Biochemist: The target is a phospholipase from Actinomycetes: MADSLVLDIGGDIGALVIHTGPELDSAEIELSPVGFDHQRFHNQVHARHLPDGVRHNAVFPRVHAGEYRVWRDHDTVHGTVRIEGGQVAEYTW

The starting minibinder is: SFLRRVFEFIRKDLGFGEEEARKLIEAILKNDAAKELLQYLAAEPPDEEFFEKTIEFLVRYVRSQQ

Predicted structure:
Amino acid sequence: MADSLVLDIGGDIGALVIHTGPELDSAEIELSPVGFDHQRFHNQVHARHLPDGVRHNAVFPRVHAGEYRVWRDHDTVHGTVRIEGGQVAEYTW
Amino acid sequence: SFLRRVFEFIRKDLGFGEEEARKLIEAILKNDAAKELLQYLAAEPPDEEFFEKTIEFLVRYVRSQQ
């Protein structure tokens, strides 16, 4: 009954790549929609090994378009980022 | 292998020919942001629906970049 009311009929989906330095390897980065600080979701920073060196990023692969807070820790905002449908947004830590 | 799974999905489910499917994978691998998203899927592939929607997104994304 209530579960049949998931109505994501107008939301575009985008993605976000957060680039970090090596100091955040294996760290979890939290995001929340602007205005909804309690609705946190997260993903882990992974090292990507390339012939020329190592890059670190956290990928958020399917996120509703909108503006999001990127959290430095539980209580501290690092910055904000806009995610647009059909696009891959990039954010540098 | 993961890339074979991606190839088969693009070809069979998204309806691209074999040559075009190969070119789409190459385009994904050459686009840094798209490649990062693909690597995310390869590391811990989610359920089937998430895999399919994300590959579809990547195909549309790289085609829009051409």

Structural biologist: Every structure and every effect on binding here is a computational prediction, not a measurement.

Biochemist: What about editing the binder with D to L at position 32, A to L at 33 and Y to A at 61?

Structural biologist: The starting design, our reference, has no reliable placement on the target, so the old contacts are unknown. This design is expected to be a weaker binder, and its own placement is also uncertain.

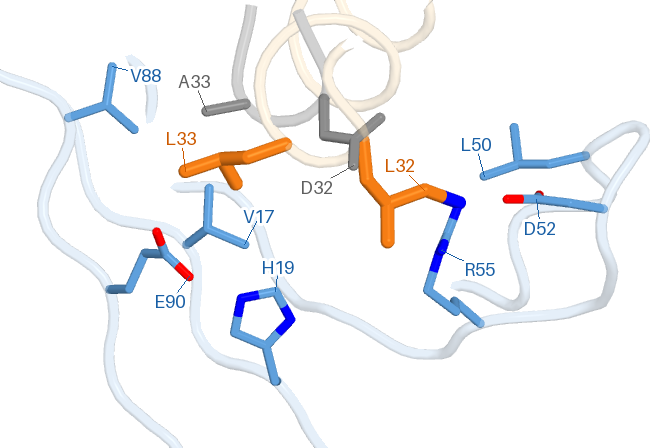
A to L at 33 and D to L at 32 near target V17 and E90, with old side chains gray, new ones orange and target residues blue. Here and below, any dashes link polar atoms that lie close in one sampled model; only those that persist from model to model count as bonds in the text.

Biochemist: And D to S at position 32, Y to Q at 40 and F to N at 50?

Structural biologist: Expect a weaker binder. Making two aromatic residues polar may cost packing, but no edit is isolated.

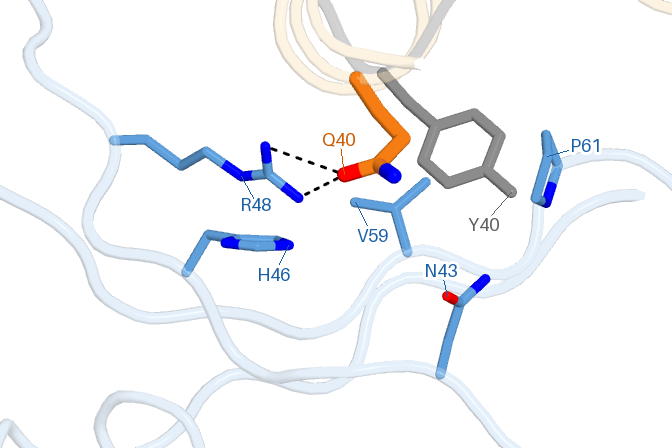
Y to Q at 40, with target R48, V59 and P61.

Biochemist: F to L at position 50, in helix 4?

Structural biologist: It is predicted to be a weaker binder, with no dependable pose to explain why.

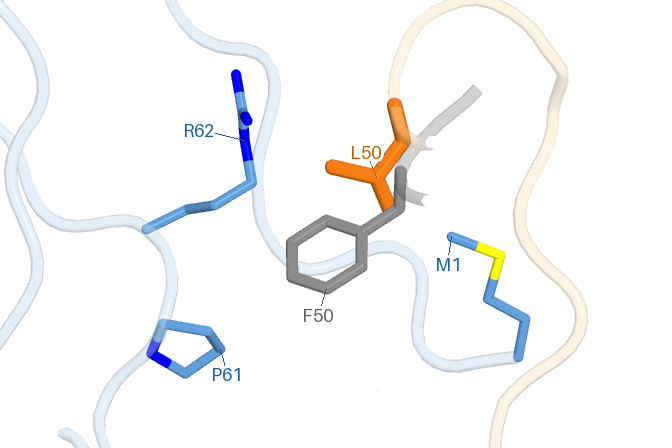
F to L at 50, with target P61 and R62.

Biochemist: How about E to L at position 36, L to E at 37 and Y to K at 61?

Structural biologist: That is expected to be a weaker binder too. It remains unplaced, so the cause is unclear.

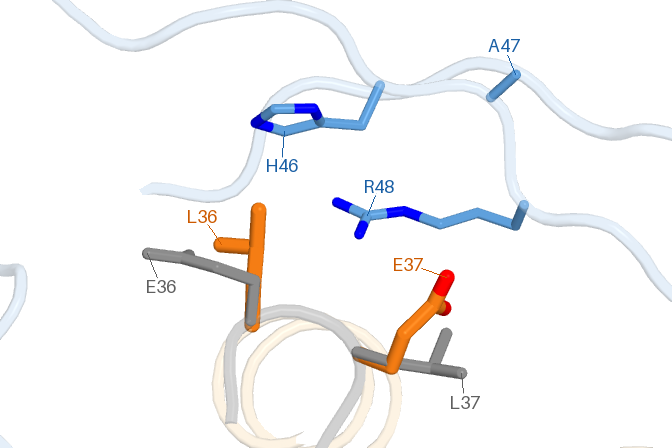
E to L at 36 and L to E at 37 near target H46 and R48, with the old binder overlaid on the new pose.

Biochemist: E to K at position 56?

Structural biologist: Reversing this helix 4 charge leaves predicted binding about the same, and the reference stays.

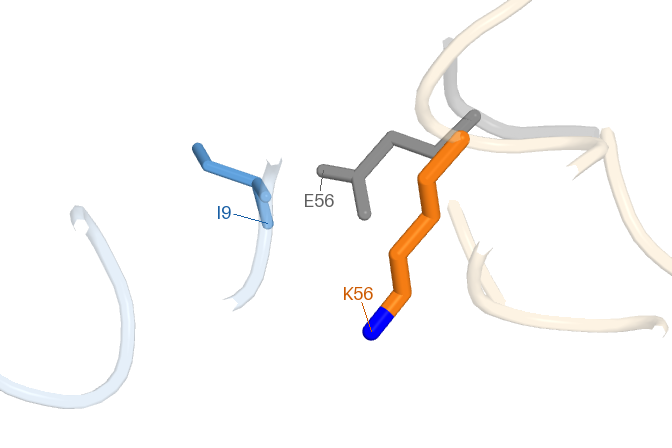
E to K at 56, with target I9.

Biochemist: A to E at position 33, F to L at 50 and Y to V at 61?

Structural biologist: Together they are expected to make a weaker binder, again without trustworthy contacts.

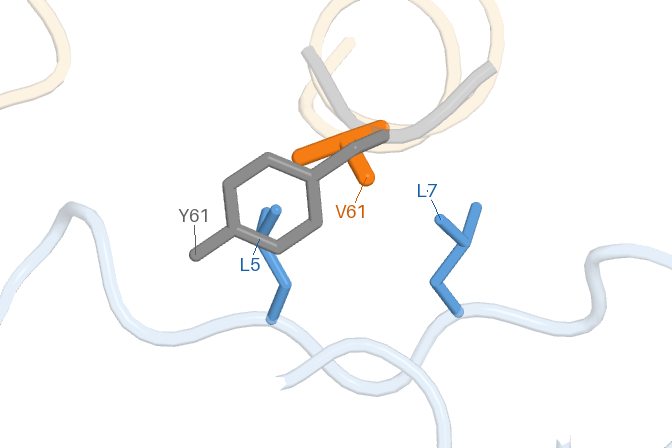
Y to V at 61 near target L5 and L7, with the old binder overlaid on the new pose.

Biochemist: E to R at position 36, in helix 3?

Structural biologist: A comparable binder is expected. A positive charge here does not settle the pose, and the edit is not kept.

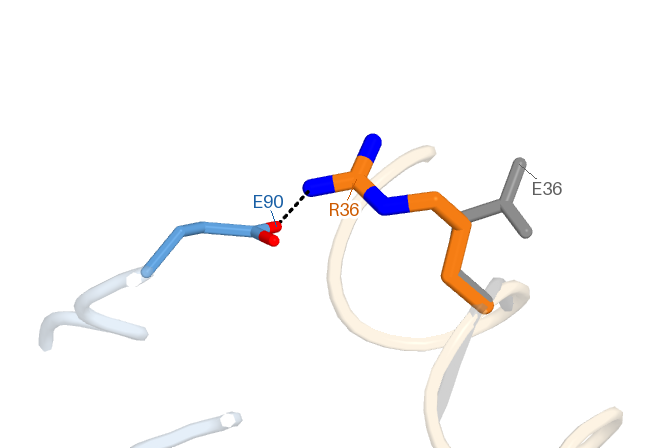
E to R at 36 near target E90, with the old binder overlaid on the new pose.

Biochemist: And E to N at position 36?

Structural biologist: The prediction is a weaker binder, still unplaced. Simply removing the charge is apparently not enough.

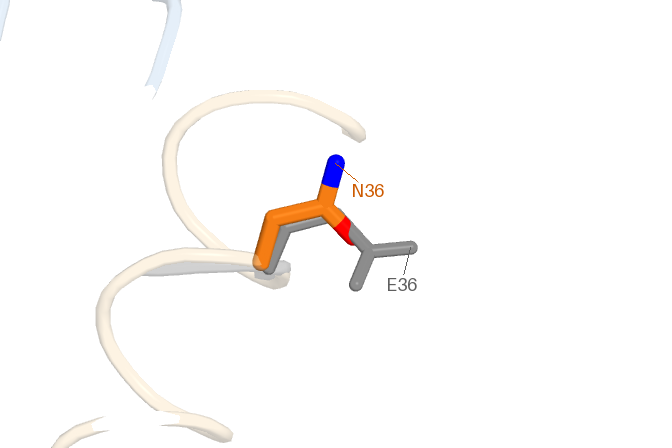
E to N at 36, with the old binder overlaid on the new pose and no target residue close enough to draw.

Biochemist: Y to V at position 61 alone?

Structural biologist: It is expected to be a weaker binder. Tyrosine's ring or valine's poor fit in helices could matter, but no reliable contacts decide it.

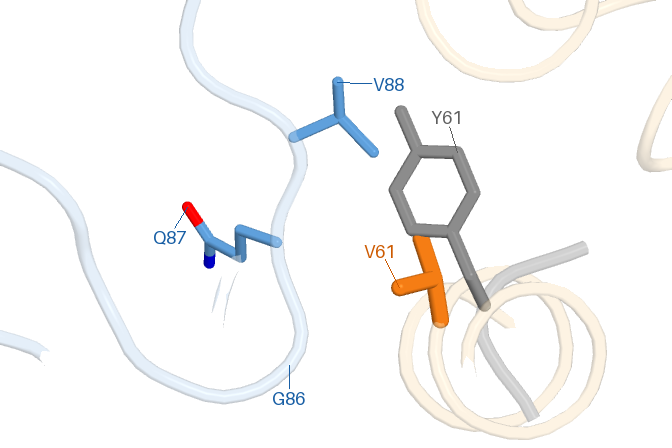
Y to V at 61, with target G86, Q87 and V88.

Biochemist: Y to L at position 40?

Structural biologist: A weaker binder is predicted. The pose is uncertain, though nonpolar character alone seems not to replace this tyrosine.

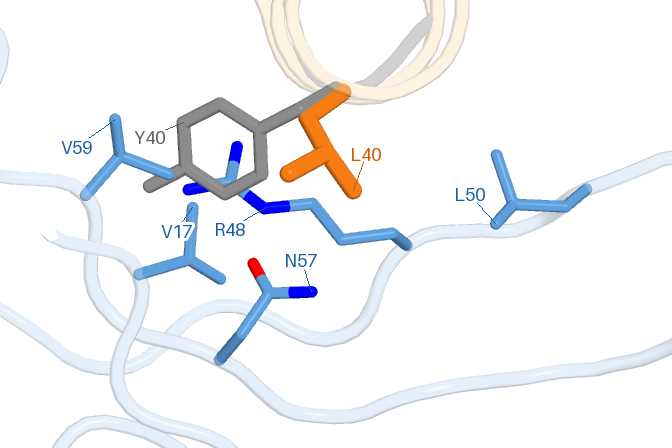
Y to L at 40 near target R48 and V59, with the old binder overlaid on the new pose.

Biochemist: E to I at position 36?

Structural biologist: The glutamate has no assignable contacts. This design is expected to be a much stronger binder and becomes the reference. It now has a credible pose, with I36 resting against V17 and N57 on the target's strands. A branched hydrocarbon probably suits that surface because, unlike glutamate, arginine or asparagine, it can be buried without stripping water from polar groups.

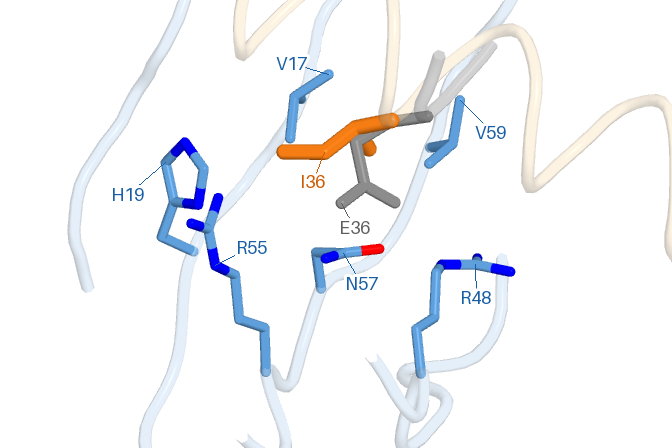
E to I at 36, with target V17 and N57.

Biochemist: With I36 kept, what about D to P at position 32, L to I at 37 and F to V at 50?

Structural biologist: Binder D32 grazes target R55, L37 lies against target P61, and F50 covers target P61 and R62. The design is expected to be a much weaker binder. P32 and V50 hold no lasting contacts, while I37 meets target V17 and V88. Losing packing on the target's P61 loop may hurt, as may residues less suited to helices.

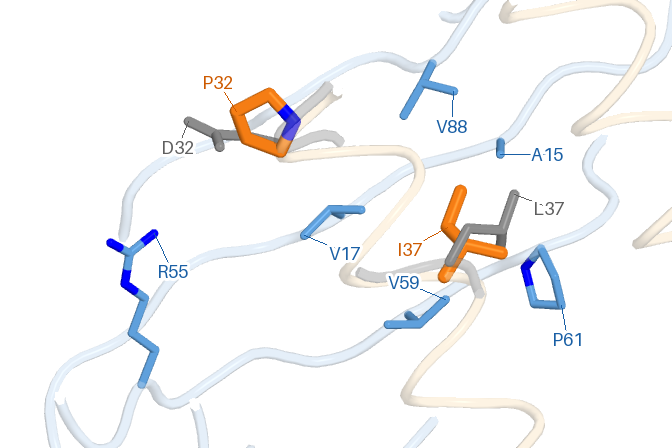
L to I at 37 and D to P at 32, with target V17, R55, P61 and V88.

Biochemist: F to Y at position 57?

Structural biologist: The phenylalanine, in helix 4, nestles among target G14, A15, G86, Q87 and V88. Expect a much weaker binder, whose placement becomes uncertain. The added hydroxyl may lack room or a hydrogen-bond partner.

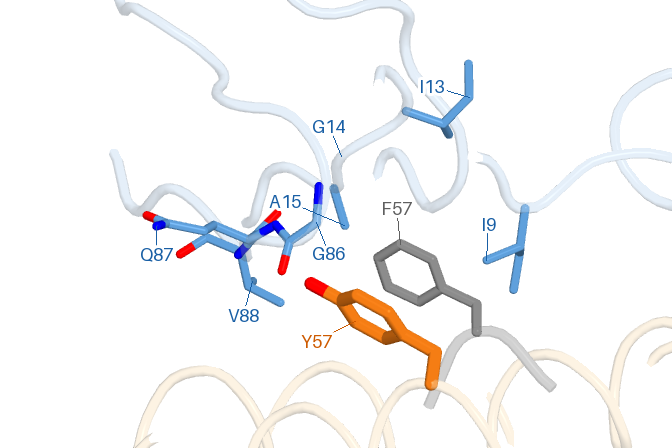
F to Y at 57, with target G14, A15 and V88.

Biochemist: D to R at position 32, T to V at 54 and F to I at 57?

Structural biologist: Binder D32 grazes target R55, T54 has no consistent partner, and F57 sits as just described. This is expected to be a stronger binder, and all three edits enter the reference. R32 leans on target H19 and forms a salt bridge with target E90, V54 brushes target P61 and R62, and I57 meets target I13 and G14. Binder K35, I36 and L37 also gain target P51, L50 and A15, respectively. The charge pairing or a closer fit could help, but no single edit can take the credit.

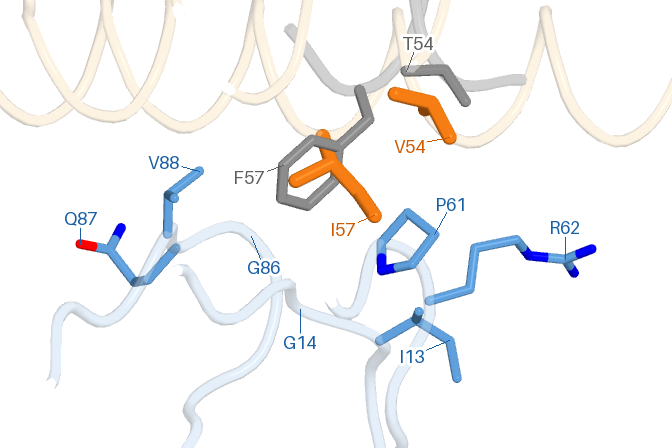
F to I at 57 and T to V at 54, with target I13, G14, P61 and R62.

Biochemist: E to Q at position 49?

Structural biologist: The glutamate only just reaches target R62. A weaker binder is expected. Q49 has no stable contact, binder K35 leaves target P51, and binder Q39 loses its hydrogen bond to the backbone of target H49. The negative charge may provide useful attraction to the arginine even with little direct contact.

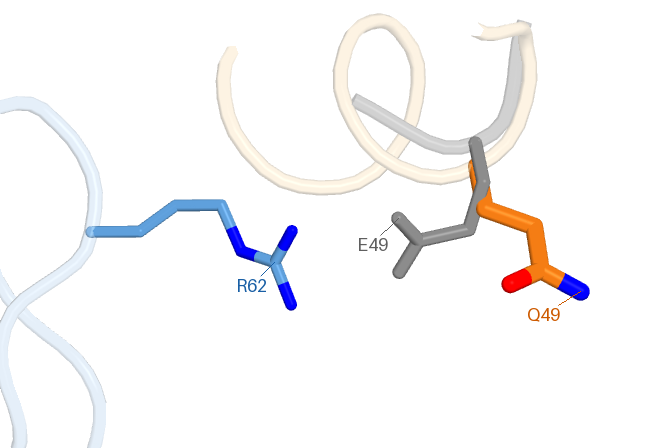
E to Q at 49, with target R62.

Biochemist: I to V at position 36?

Structural biologist: The isoleucine touches target V17, L50 and N57. This edit is predicted to give a weaker binder. Valine keeps target V17 and N57 but not L50. Binder K35 also loses target L50 and P51, and the hydrogen bond from binder Q39 goes. One carbon smaller, valine probably fills the site less well.

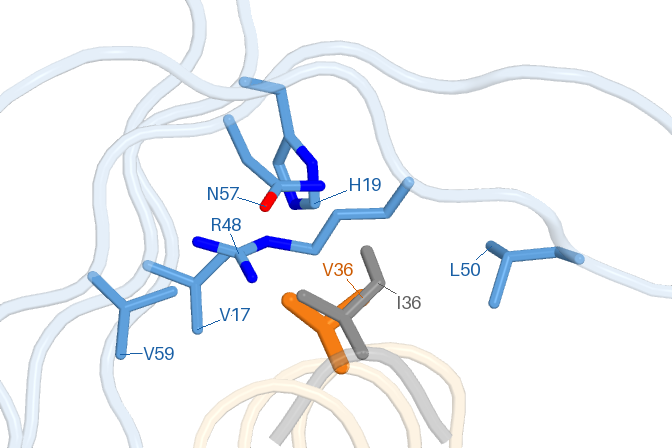
I to V at 36, with target V17, L50 and N57.

Biochemist: What about F to L at position 50 on this reference?

Structural biologist: The phenylalanine covers target P61 and R62. The design is expected to be a stronger binder and becomes the reference. Leucine keeps both partners, while binder K35 loses target P51, so the contacts do not explain the gain. The same edit is unfavorable in the starting design, which suggests its value depends on the surrounding sequence and pose.

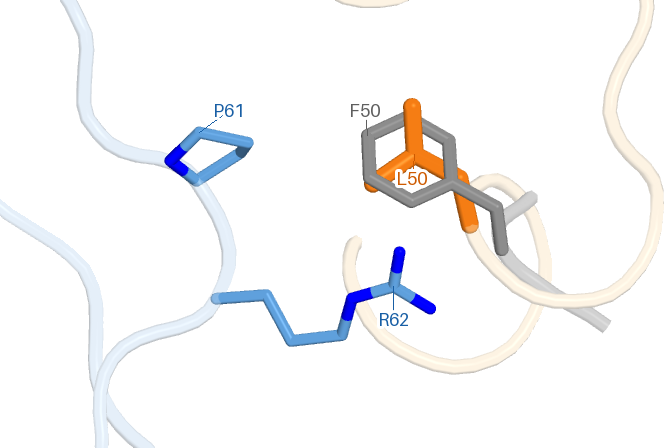
F to L at 50, with target P61 and R62.

Biochemist: L to K at position 37, Q to L at 39 and R to E at 60?

Structural biologist: Binder L37 lies against target A15 and P61, Q39 skims target L50, and R60 rests on target G86. A much weaker binder is expected, with no reliable placement. Burying lysine at a nonpolar patch is a plausible cause, although the other edits may contribute.

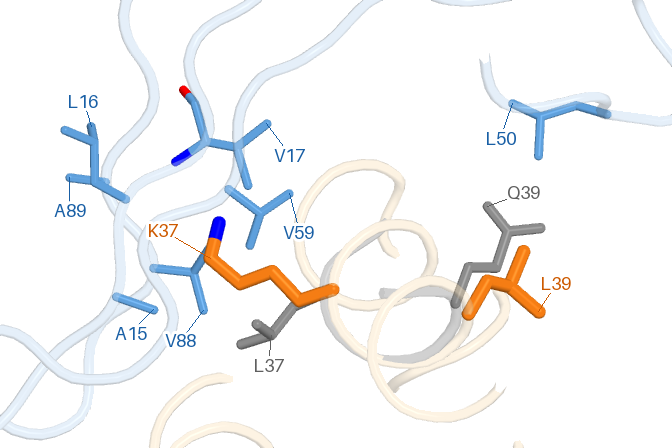
Q to L at 39 and L to K at 37 near target A15, V17 and L50, with the variant overlaid on the earlier pose.

Biochemist: I to H at position 36?

Structural biologist: Here the isoleucine contacts target V17 and N57. This design is expected to be a much weaker binder. Histidine touches target V17, H19 and R55. Binder E49 gains a salt bridge with target R62, but binder Y40 and R60 lose target R48 and G86, respectively. The flat, polar ring probably fits poorly and shifts the interface.

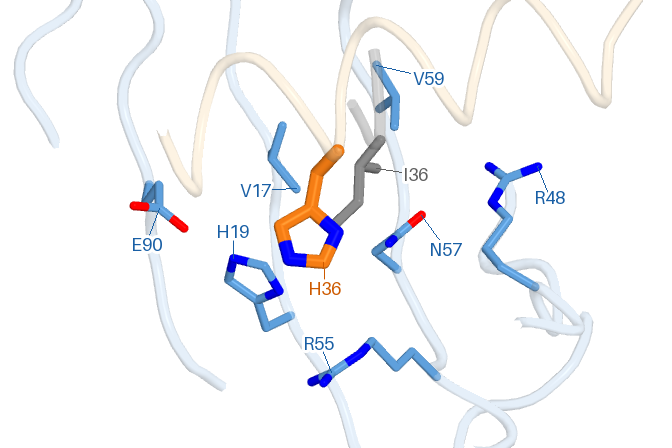
I to H at 36, with target V17, H19, R55 and N57.

Biochemist: Which design is best overall?

Structural biologist: The one carrying R32, I36, L50, V54 and I57, which has a confidently modelled interface and is expected to be a much stronger binder than the start: SFLRRVFEFIRKDLGFGEEEARKLIEAILKNRAAKILLQYLAAEPPDEELFEKVIEILVRYVRSQQ

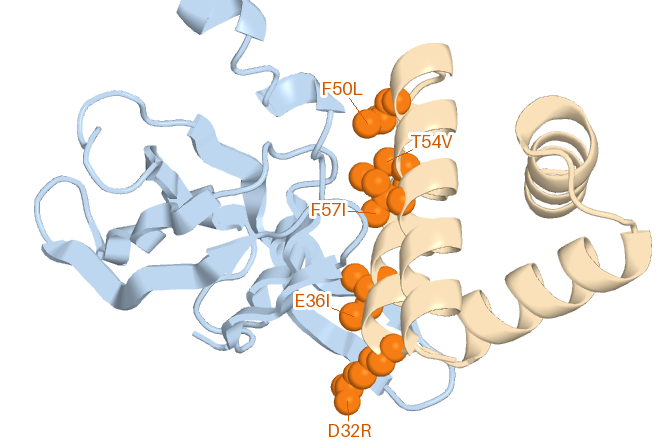
The final complex, with the target pale blue, the binder pale orange and side chains that differ from the start as orange spheres.

Biochemist: So what does this target want from a binder?

Structural biologist: The predictions favor largely nonpolar packing from helices 3 and 4. The clearest preference is isoleucine at 36, against target V17 and N57. Nearby, binder A33 meets target V88 and E90, L37 covers target A15 and P61, and Y40 spans target R48, V59 and P61.

On helix 4, they favor leucine at 50 against target P61 and R62, given the other retained edits, and a nonpolar residue at 57 beside target I13 and G14. Binder K53 lies along target I13 and R62, and R60 meets target G86. Binder Y61 contacts target Q87 and V88 and makes a backbone hydrogen bond with target G86, while binder S64 hydrogen-bonds to target Q87.

Arginine at 32 is less certain: in the final model it lacks the salt bridge and sits near the like charge of target R55. The predictions disfavor polar or smaller residues at 36, tyrosine at 57, neutralizing binder E49, and the tested replacements of binder Y40 and Y61. Charge at 37 also looks unfavorable, though that evidence comes only from combined edits.